# Nanobody design against an Asticcacaulis PC4 family protein

The target is an Asticcacaulis protein of the transcriptional coactivator p15/PC4 family, possibly a single domain of it.

Target sequence: MSDLPLPIGHVTKNATEEIRVALQEYKGLKLADIRVYGRFSAAKTFAPTAKGISFNPALLPELITLLQAAEAEARKRGLMGGGDA

The binder is a 123-residue nanobody (VHH), numbered sequentially rather than by an antibody scheme.

Starting sequence: QVQLQESGGGLVQAGGSLRLSCTTSGLTFDKYILSWFRQAPGEEREFVGAILDFPAFADYADSVKGRFTISRDNAKNTFYLQMNSLKTEDTAVYYCAAIKYSRYRSGQEPDYWGQGTQVTVSS

Modelled complex:
């Protein structure tokens, strides 16, 4: 059905790093992977760093719920864009 | 002690193929980003490509995409650069290199280098 690895997307973390989300397979295990990628040496491309997590994709619904709750709380506390008062 | 040694370089006609080998010792492959670089006379050393086992990662310089492929054989502690559709511009000394993945930081140069093998592509 789907070939792995399957890149999902990324967000910019800072000038030299991004956070990538992908579906992976490793030693027969299907994994979701969220990981910091950084600029590789003198190349203009990004390579994976050791900063990341891999987990059973079945956990994604619960993780999404928690991230949505964190976003709501951050908005409530004015952490998303400080000029909003 | 980590050591890398290239082999398989030589003279090949344009349009031909060549496979370089990097025989390693002291490396656990899934712990390293495995890479190839090259340097033509009077030029700076140039990134050719790199792979990592997990997360699955492969990237290549635009100049070689579609023509070059990196692969590995963990049982032999060896990784390879398959070079197809060779051009005279591919003439260079080729180096294998490795970055220890657990300590990789943005902008870091490879931790270990081979000694280099000459590839000459004749017209």
């Amino acid at each position: 059905m789907s070939d792995l690895p399957l890149p999902i997307g990324h967000v910019t973390k800072n000038a030299t790093e991004e956070i990538r989300v992908a579906l992976q397979e490793y030693k027969g295990l299907k994994l979701a992977d969220i990981r910091v990628y950084g600029r590789f040496s003198a190349a203009k491309t990004f390579a994976p760093t050791a900063k990341g997590i891999s987990f059973n994709p079945a956990l994604l619904p619960e993780l999404i719920t928690l991230l949505q709750a964190a976003e709501a709380e951050a908005r409530k506390r004015g952490l998303m864009g400080g000029g909003d008062a | 002690q980590v050591q890398l040694q290239e082999s398989g370089g030589g003279l090949v006609q344009a349009g031909g193929s060549l496979r370089l080998s990097c025989t390693t010792s002291g490396l656990t492959f899934d712990k390293y980003i495995l890479s190839w670089f090259r340097q033509a006379p009077g030029e700076e050393r140039e990134f050719v490509g790199a792979i990592l086992d997990f997360p699955a990662f492969a990237d290549y310089a635009d100049s070689v995409k579609g023509r070059f492929t990196i692969s590995r054989d963990n049982a032999k502690n060896t990784f390879y650069l398959q070079m197809n559709s060779l051009k005279t511009e591919d003439t260079a000394v080729y180096y294998c290199a490795a970055i220890k993945y657990s300590r990789y930081r943005s902008g870091q140069e490879p931790d270990y280098w081979g000694q280099g093998t000459q590839v000459t592509v004749s017209s």

The site spans several target strands and their connecting loops, from around Tyr26 to the stretch between Tyr37 and Lys51. All structures and outcomes here are computed, and none comes from an assay. Each variant is built on and compared with the reference, the best design so far. Mutations are always in the binder.

## The CDR3 loop and neighboring CDR2

Following Tyr101Leu and Ser106Ala, the nanobody is predicted to bind far more strongly. The starting design has no reliable placement, but now Leu101 rests against target Thr49 and Ala50, and Ala106 against target Thr16, Glu17 and Gly38. Smaller, nonpolar side chains may let CDR3 settle closer, though neither mutation can be credited alone. This variant becomes the reference.

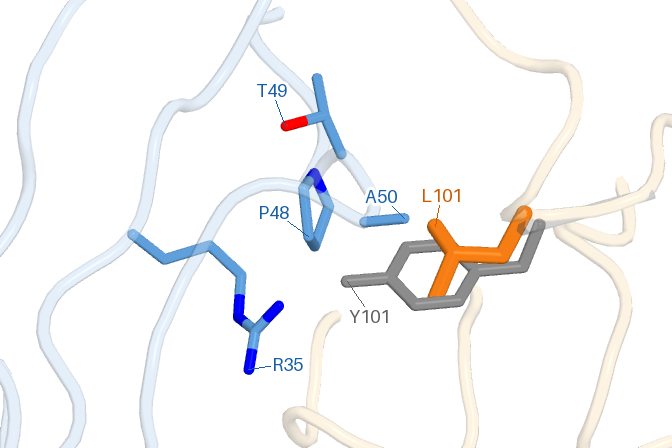
Tyr101Leu near target Pro48, Thr49 and Ala50, with the old side chain gray, the new one orange and target residues blue. These views use one predicted model apiece and draw its polar contacts as dashes; a bond that most other predictions lack is treated as absent in the text.

Binding is modelled for Phe57Leu, Asp59Thr and Tyr104Leu, which together hurt it badly. In the reference, Phe57 lies against target Tyr37 and Thr45 through Pro48, and Asp59 hydrogen-bonds to target Thr45. Tyr104 covers target Phe40 and Ala47 through Thr49 while hydrogen-bonding to the backbone of Gly38 through Phe40. The variant has no dependable pose, perhaps because leucines cannot fill in for broad rings.

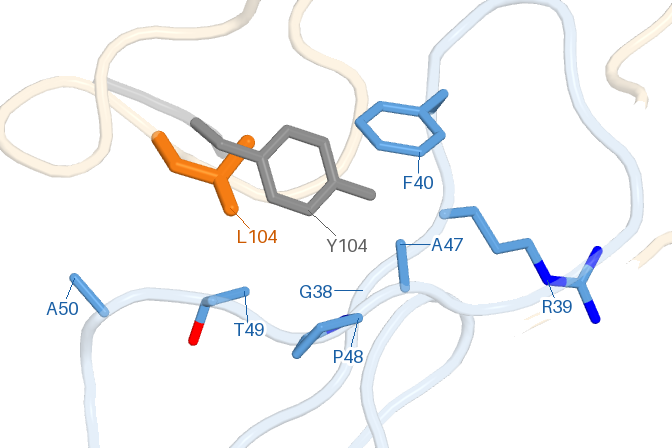
Tyr104Leu among target Gly38 to Phe40 and Ala47 to Ala50.

As a variant of the reference, Ala56Thr with Ile99Leu and Tyr104Phe is a stronger predicted binder. Thr56 keeps alanine's contact with target Pro5 and its backbone hydrogen bond to Gln24. Leu99 meets target Phe40, which isoleucine only grazed. Phe104 gives up the hydrogen bonds but keeps the ring contacts and adds target Gly38, suggesting that the hydroxyl is dispensable. All three mutations carry forward.

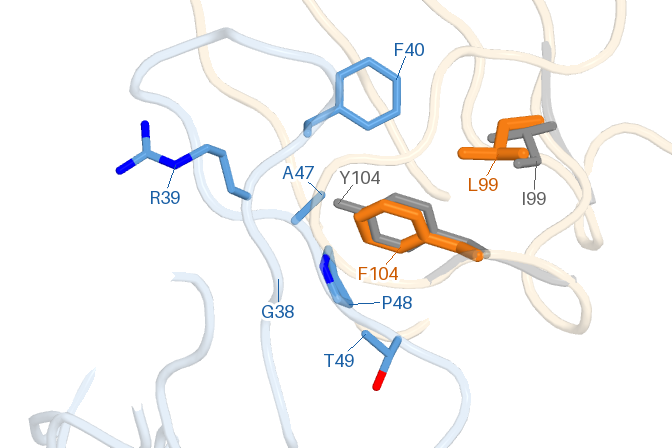
Tyr104Phe and Ile99Leu with target Gly38, Phe40, Ala47 and Pro48.

In silico, Phe54Asn, Phe104Ser and Gln108Tyr should sharply lower affinity. No convincing complex emerges. Small polar groups replace the Phe104 ring and the Phe54 ring, which lay against target Gln24, Tyr26, Leu31 and Ser54, so lost hydrophobic burial is a likely cause. Gln108 bonded to target Ser41 through backbone atoms, which says little about tyrosine there.

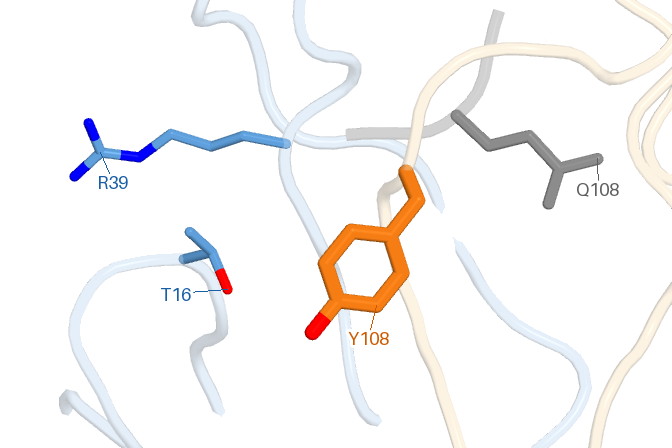
Gln108Tyr near target Thr16 and Arg39.

## CDR2 and the surface around target Pro48

With Pro55Arg and Thr56Val, predicted binding is much weaker, and the pose becomes uncertain. Pro55 sat against target Arg35 and Pro48, so arginine would bring like charges together while removing proline's constraint on the loop. Valine is close in size to the threonine beside target Pro5, making it the less obvious suspect.

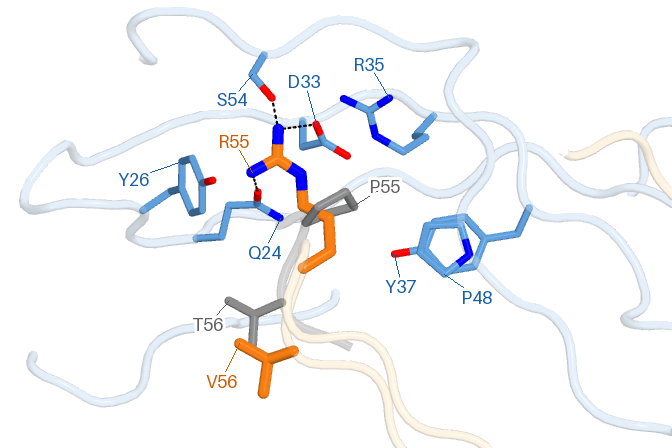
Pro55Arg and Thr56Val with target Gln24, Tyr26, Arg35 and Pro48.

The combination of Asp53Ala, Leu99Asn and Ala106Asp hurts computed binding. Position 53 still just brushes target Tyr26, but Asn99 draws back from target Phe40. Asp106 only skims target Thr16 and Arg39, where alanine fitted against Thr16 and Gly38. Binder Phe104 also loses target Gly38, Phe40 and Ala47. New hydrogen bonds from binder Asp30, Ser102 and Gln108 apparently do not make up for the looser fit.

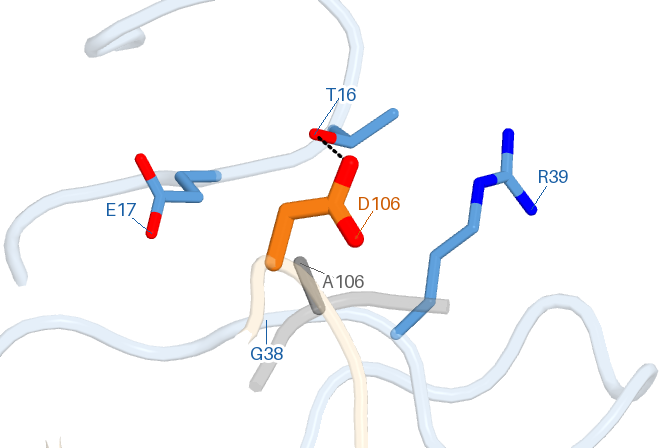
Ala106Asp beside target Thr16, Glu17, Gly38 and Arg39.

The Thr56His and Phe57Gly variant is predicted to be a far weaker binder. It finds no settled position. Glycine removes the whole side chain that covered target Thr45 through Pro48 and makes CDR2 more flexible, while histidine may crowd target Pro5 and Gln24.

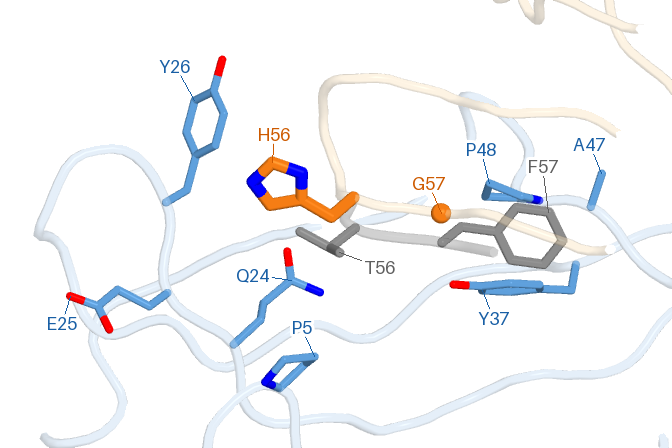
Phe57Gly and Thr56His with target Pro5, Gln24, Tyr37 and Pro48.

Phe57Asn and Ser102Met should greatly reduce affinity in the model, which again cannot place the binder reliably. Ser102 made only glancing contact with target Ala50. The likelier cost is at position 57, where a short amide is a poor match for target Phe46, Ala47 and Pro48.

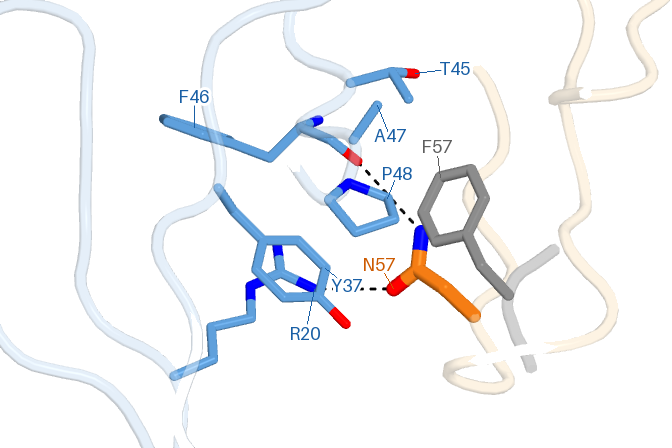
Phe57Asn near target Tyr37 and Thr45 to Pro48.

After Thr56Glu, Phe57Tyr and Gly107Val, the nanobody is expected to bind more weakly. Glu56 keeps threonine's contacts, but Tyr57 holds only target Ala47 and Pro48, losing Thr45 and Phe46. Val107 touches target Thr16 and gives up glycine's backbone hydrogen bond to Arg39. Despite gains at target Ala42 and Ala50, binder Ile33 and Ser35 leave target Phe40, suggesting a shift in how the nanobody sits.

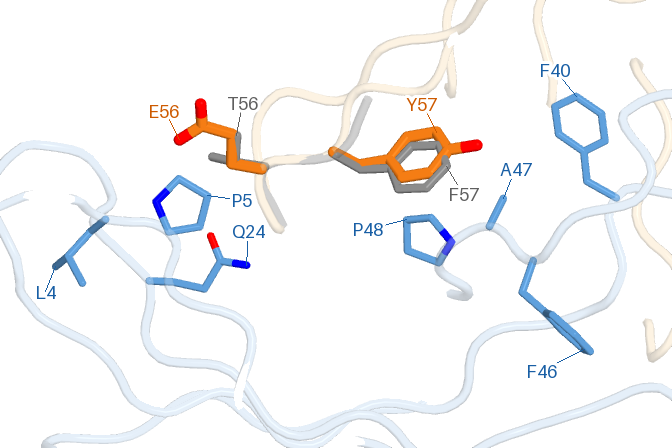
Phe57Tyr and Thr56Glu with target Pro5, Gln24, Phe46 and Pro48.

## CDR1 and the loop at target Phe40 and Ser41

Asp30Thr and Phe104Leu together do severe harm to predicted binding, leaving no trustworthy pose. Asp30 was only marginally in touch with target Tyr26, whereas Phe104 spanned target Gly38, Phe40 and Ala47 through Thr49. As with the earlier leucine at 104, hydrophobicity without a flat ring seems insufficient.

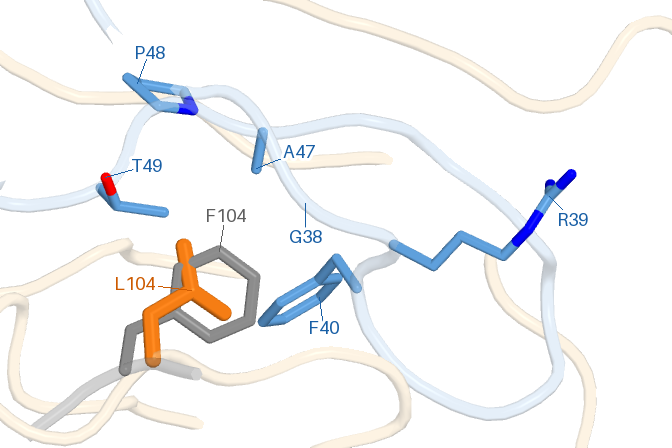
Phe104Leu among target Gly38, Phe40 and Ala47 to Thr49.

Pairing Phe29Leu with Glu109Lys gives a stronger predicted binder. Neither residue at 29 contacts the target steadily, and Lys109 stays against target Ser41 without glutamate's hydrogen bond. Elsewhere, binder Phe57 gains target Tyr37 and binder Leu99 loses target Phe40. These contacts do not clearly explain the improvement. The variant becomes the reference.

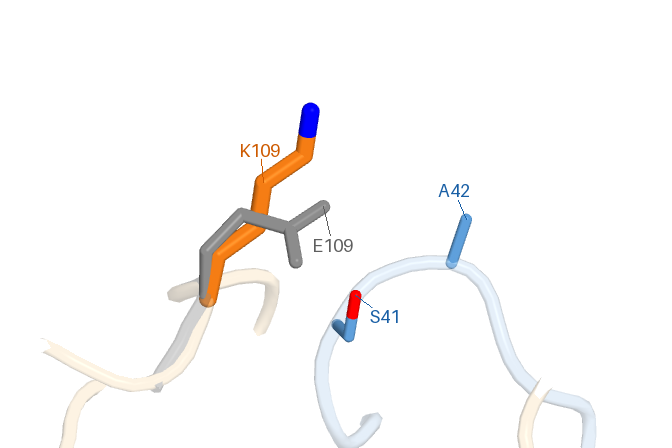
Glu109Lys beside target Ser41 and Ala42.

## The patches at target Tyr26 and Thr45

In the calculations, Phe54Thr and Arg105Ser should lower affinity steeply. The binder has no well-defined placement. Removing Arg105 might be expected to ease repulsion from nearby target Lys51, but any such benefit is outweighed. Threonine, like asparagine before it, is probably too small and polar to replace Phe54 against target Tyr26, Leu31 and Ser54.

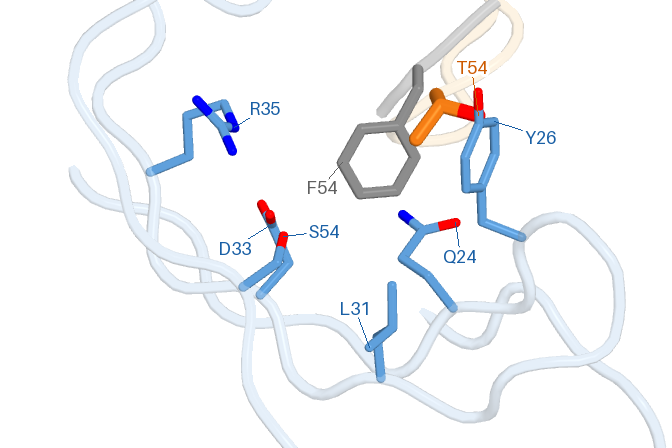
Phe54Thr near target Tyr26, Leu31 and Ser54.

Following Asp53Glu and Asp59Leu, modelled binding is far weaker. Both new side chains still touch their partners, target Tyr26 and Thr45 respectively, but the aspartates' hydrogen bonds are gone. Binder Ser35 and Phe37 also lose target Phe40, and binder Phe47 loses target Thr45. The short carboxylates may help align the surrounding surface, since glutamate keeps the charge at 53 without keeping the bond.

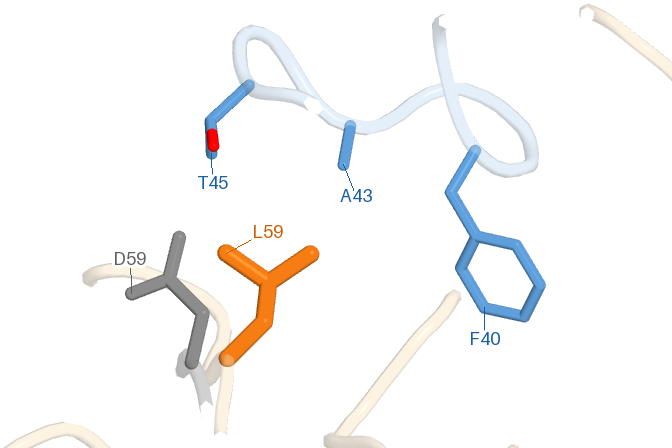
Asp59Leu with target Phe40, Ala43 and Thr45.

## The binder's face over target Tyr37 to Ala50

Thr56Asp, Phe104Val and Pro110Arg are computed to hurt binding heavily, with no credible pose. In this reference, Thr56 has an additional hydrogen bond to target Gln24, which aspartate may not reproduce. Valine lacks the reach of Phe104, and arginine puts a charge where Pro110 lay against target Phe40. Any of these could contribute.

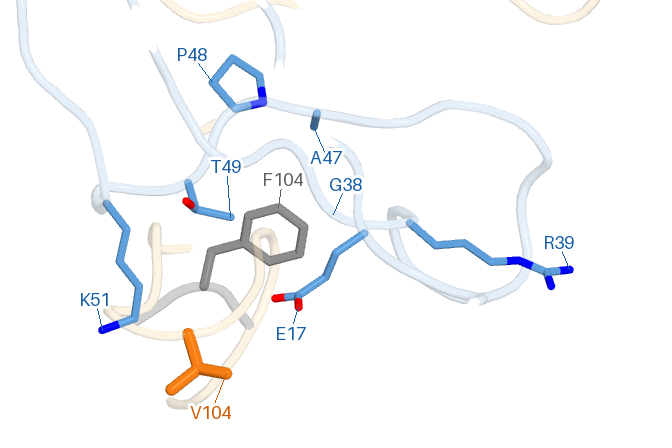
Phe104Val, with the variant laid onto the reference's pose, near target Gly38, Ala47, Pro48 and Thr49.

Relative to the reference, Phe57Met with Ser102Tyr is a much weaker predicted binder. Its position on the target is unresolved. Flexible methionine may not reproduce the ring's fit against target Tyr37 and Phe46 through Pro48, and tyrosine may be too bulky beside target Ala50.

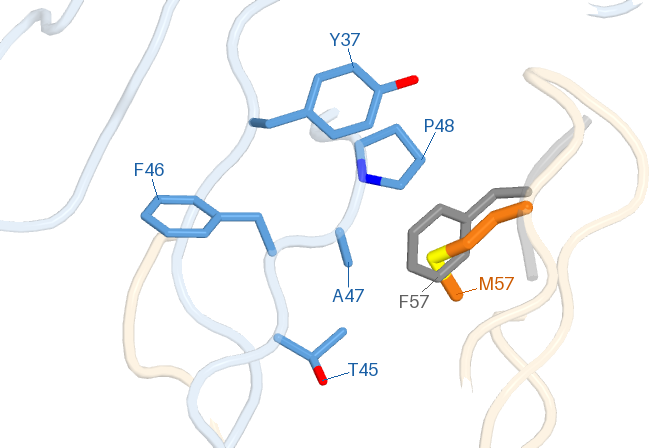
Phe57Met near target Tyr37 and Thr45 to Pro48.

In silico, Leu101Phe and Gly107Leu should cost a great deal of affinity. Phe101 adds target Pro48 to leucine's contacts with Thr49 and Ala50, and Leu107 touches target Thr16, Arg39 and Ser41. However, the backbone hydrogen bond from 107 to target Arg39 disappears, as it did with valine. Binder Phe37 and Ala106 also lose target Ser41 and Glu17, respectively. The extra bulk may push CDR3 out of alignment.

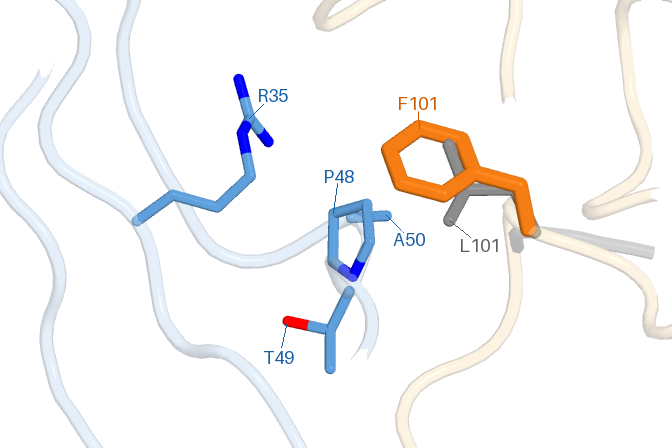
Leu101Phe with target Arg35, Pro48, Thr49 and Ala50.

With Ile33Trp and Phe57Ile, the nanobody is predicted to bind far more weakly, and no clear pose remains. Tryptophan may overfill the space where Ile33 met target Phe40. Branched isoleucine probably cannot match the Phe57 ring against target Tyr37 and Phe46 through Pro48.

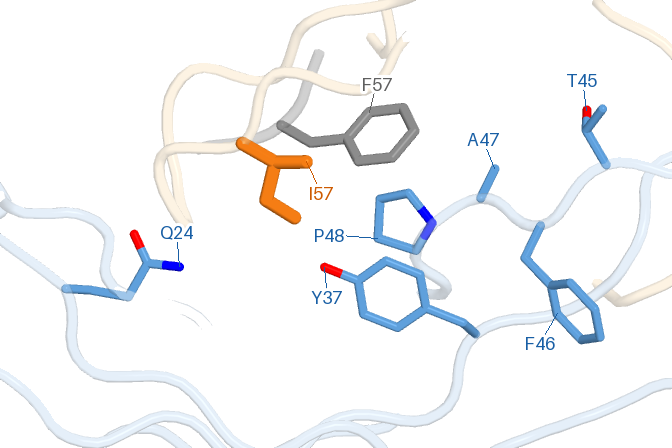
Phe57Ile near target Tyr37, Phe46, Ala47 and Pro48.

## The whole interface

The best design overall carries Phe29Leu, Ala56Thr, Ile99Leu, Tyr101Leu, Tyr104Phe, Ser106Ala and Glu109Lys. It is predicted to bind far better than the start, with a confidently modelled interface.

Final sequence: QVQLQESGGGLVQAGGSLRLSCTTSGLTLDKYILSWFRQAPGEEREFVGAILDFPTFADYADSVKGRFTISRDNAKNTFYLQMNSLKTEDTAVYYCAALKLSRFRAGQKPDYWGQGTQVTVSS

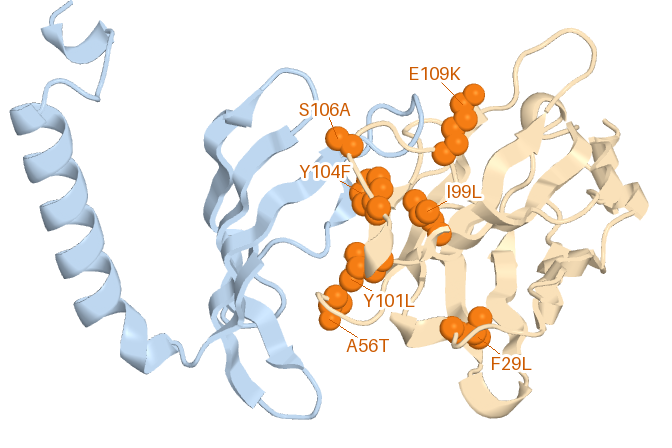
The final complex, with the target pale blue, the binder pale orange and side chains that differ from the start as orange spheres.

## What the target wants from a binder

Every variant combines mutations, so preferences at single positions are inferences. The predictions favor phenylalanine at binder positions 54, 57 and 104, covering target Tyr26 and Leu31, Tyr37 and Phe46 through Pro48, and Phe40 and Ala47 through Thr49, respectively. Every variant with a nonaromatic residue at one of these positions loses its pose. Tyrosine is compatible with a pose at 57 and 104, but the better designs use phenylalanine.

Around these rings, the models favor compact, nonpolar side chains: binder Pro55, Leu101 and Ala106, with Ile33 and Pro110 joining framework Phe37 and Phe47 around target Phe40. They also favor binder Asp53, Thr56 and Asp59 for hydrogen bonds to target Tyr26, Gln24 and Thr45. Glycine at 107 preserves the backbone pairing with target Arg39, next to that of binder Gln108 with target Ser41.

The predictions argue against removing the rings, adding bulk at 33 or 107, and introducing charge at 55, 106 or 110. Extra contacts are a poor trade when they disturb the fit around target Phe40 or the backbone pairing of CDR3.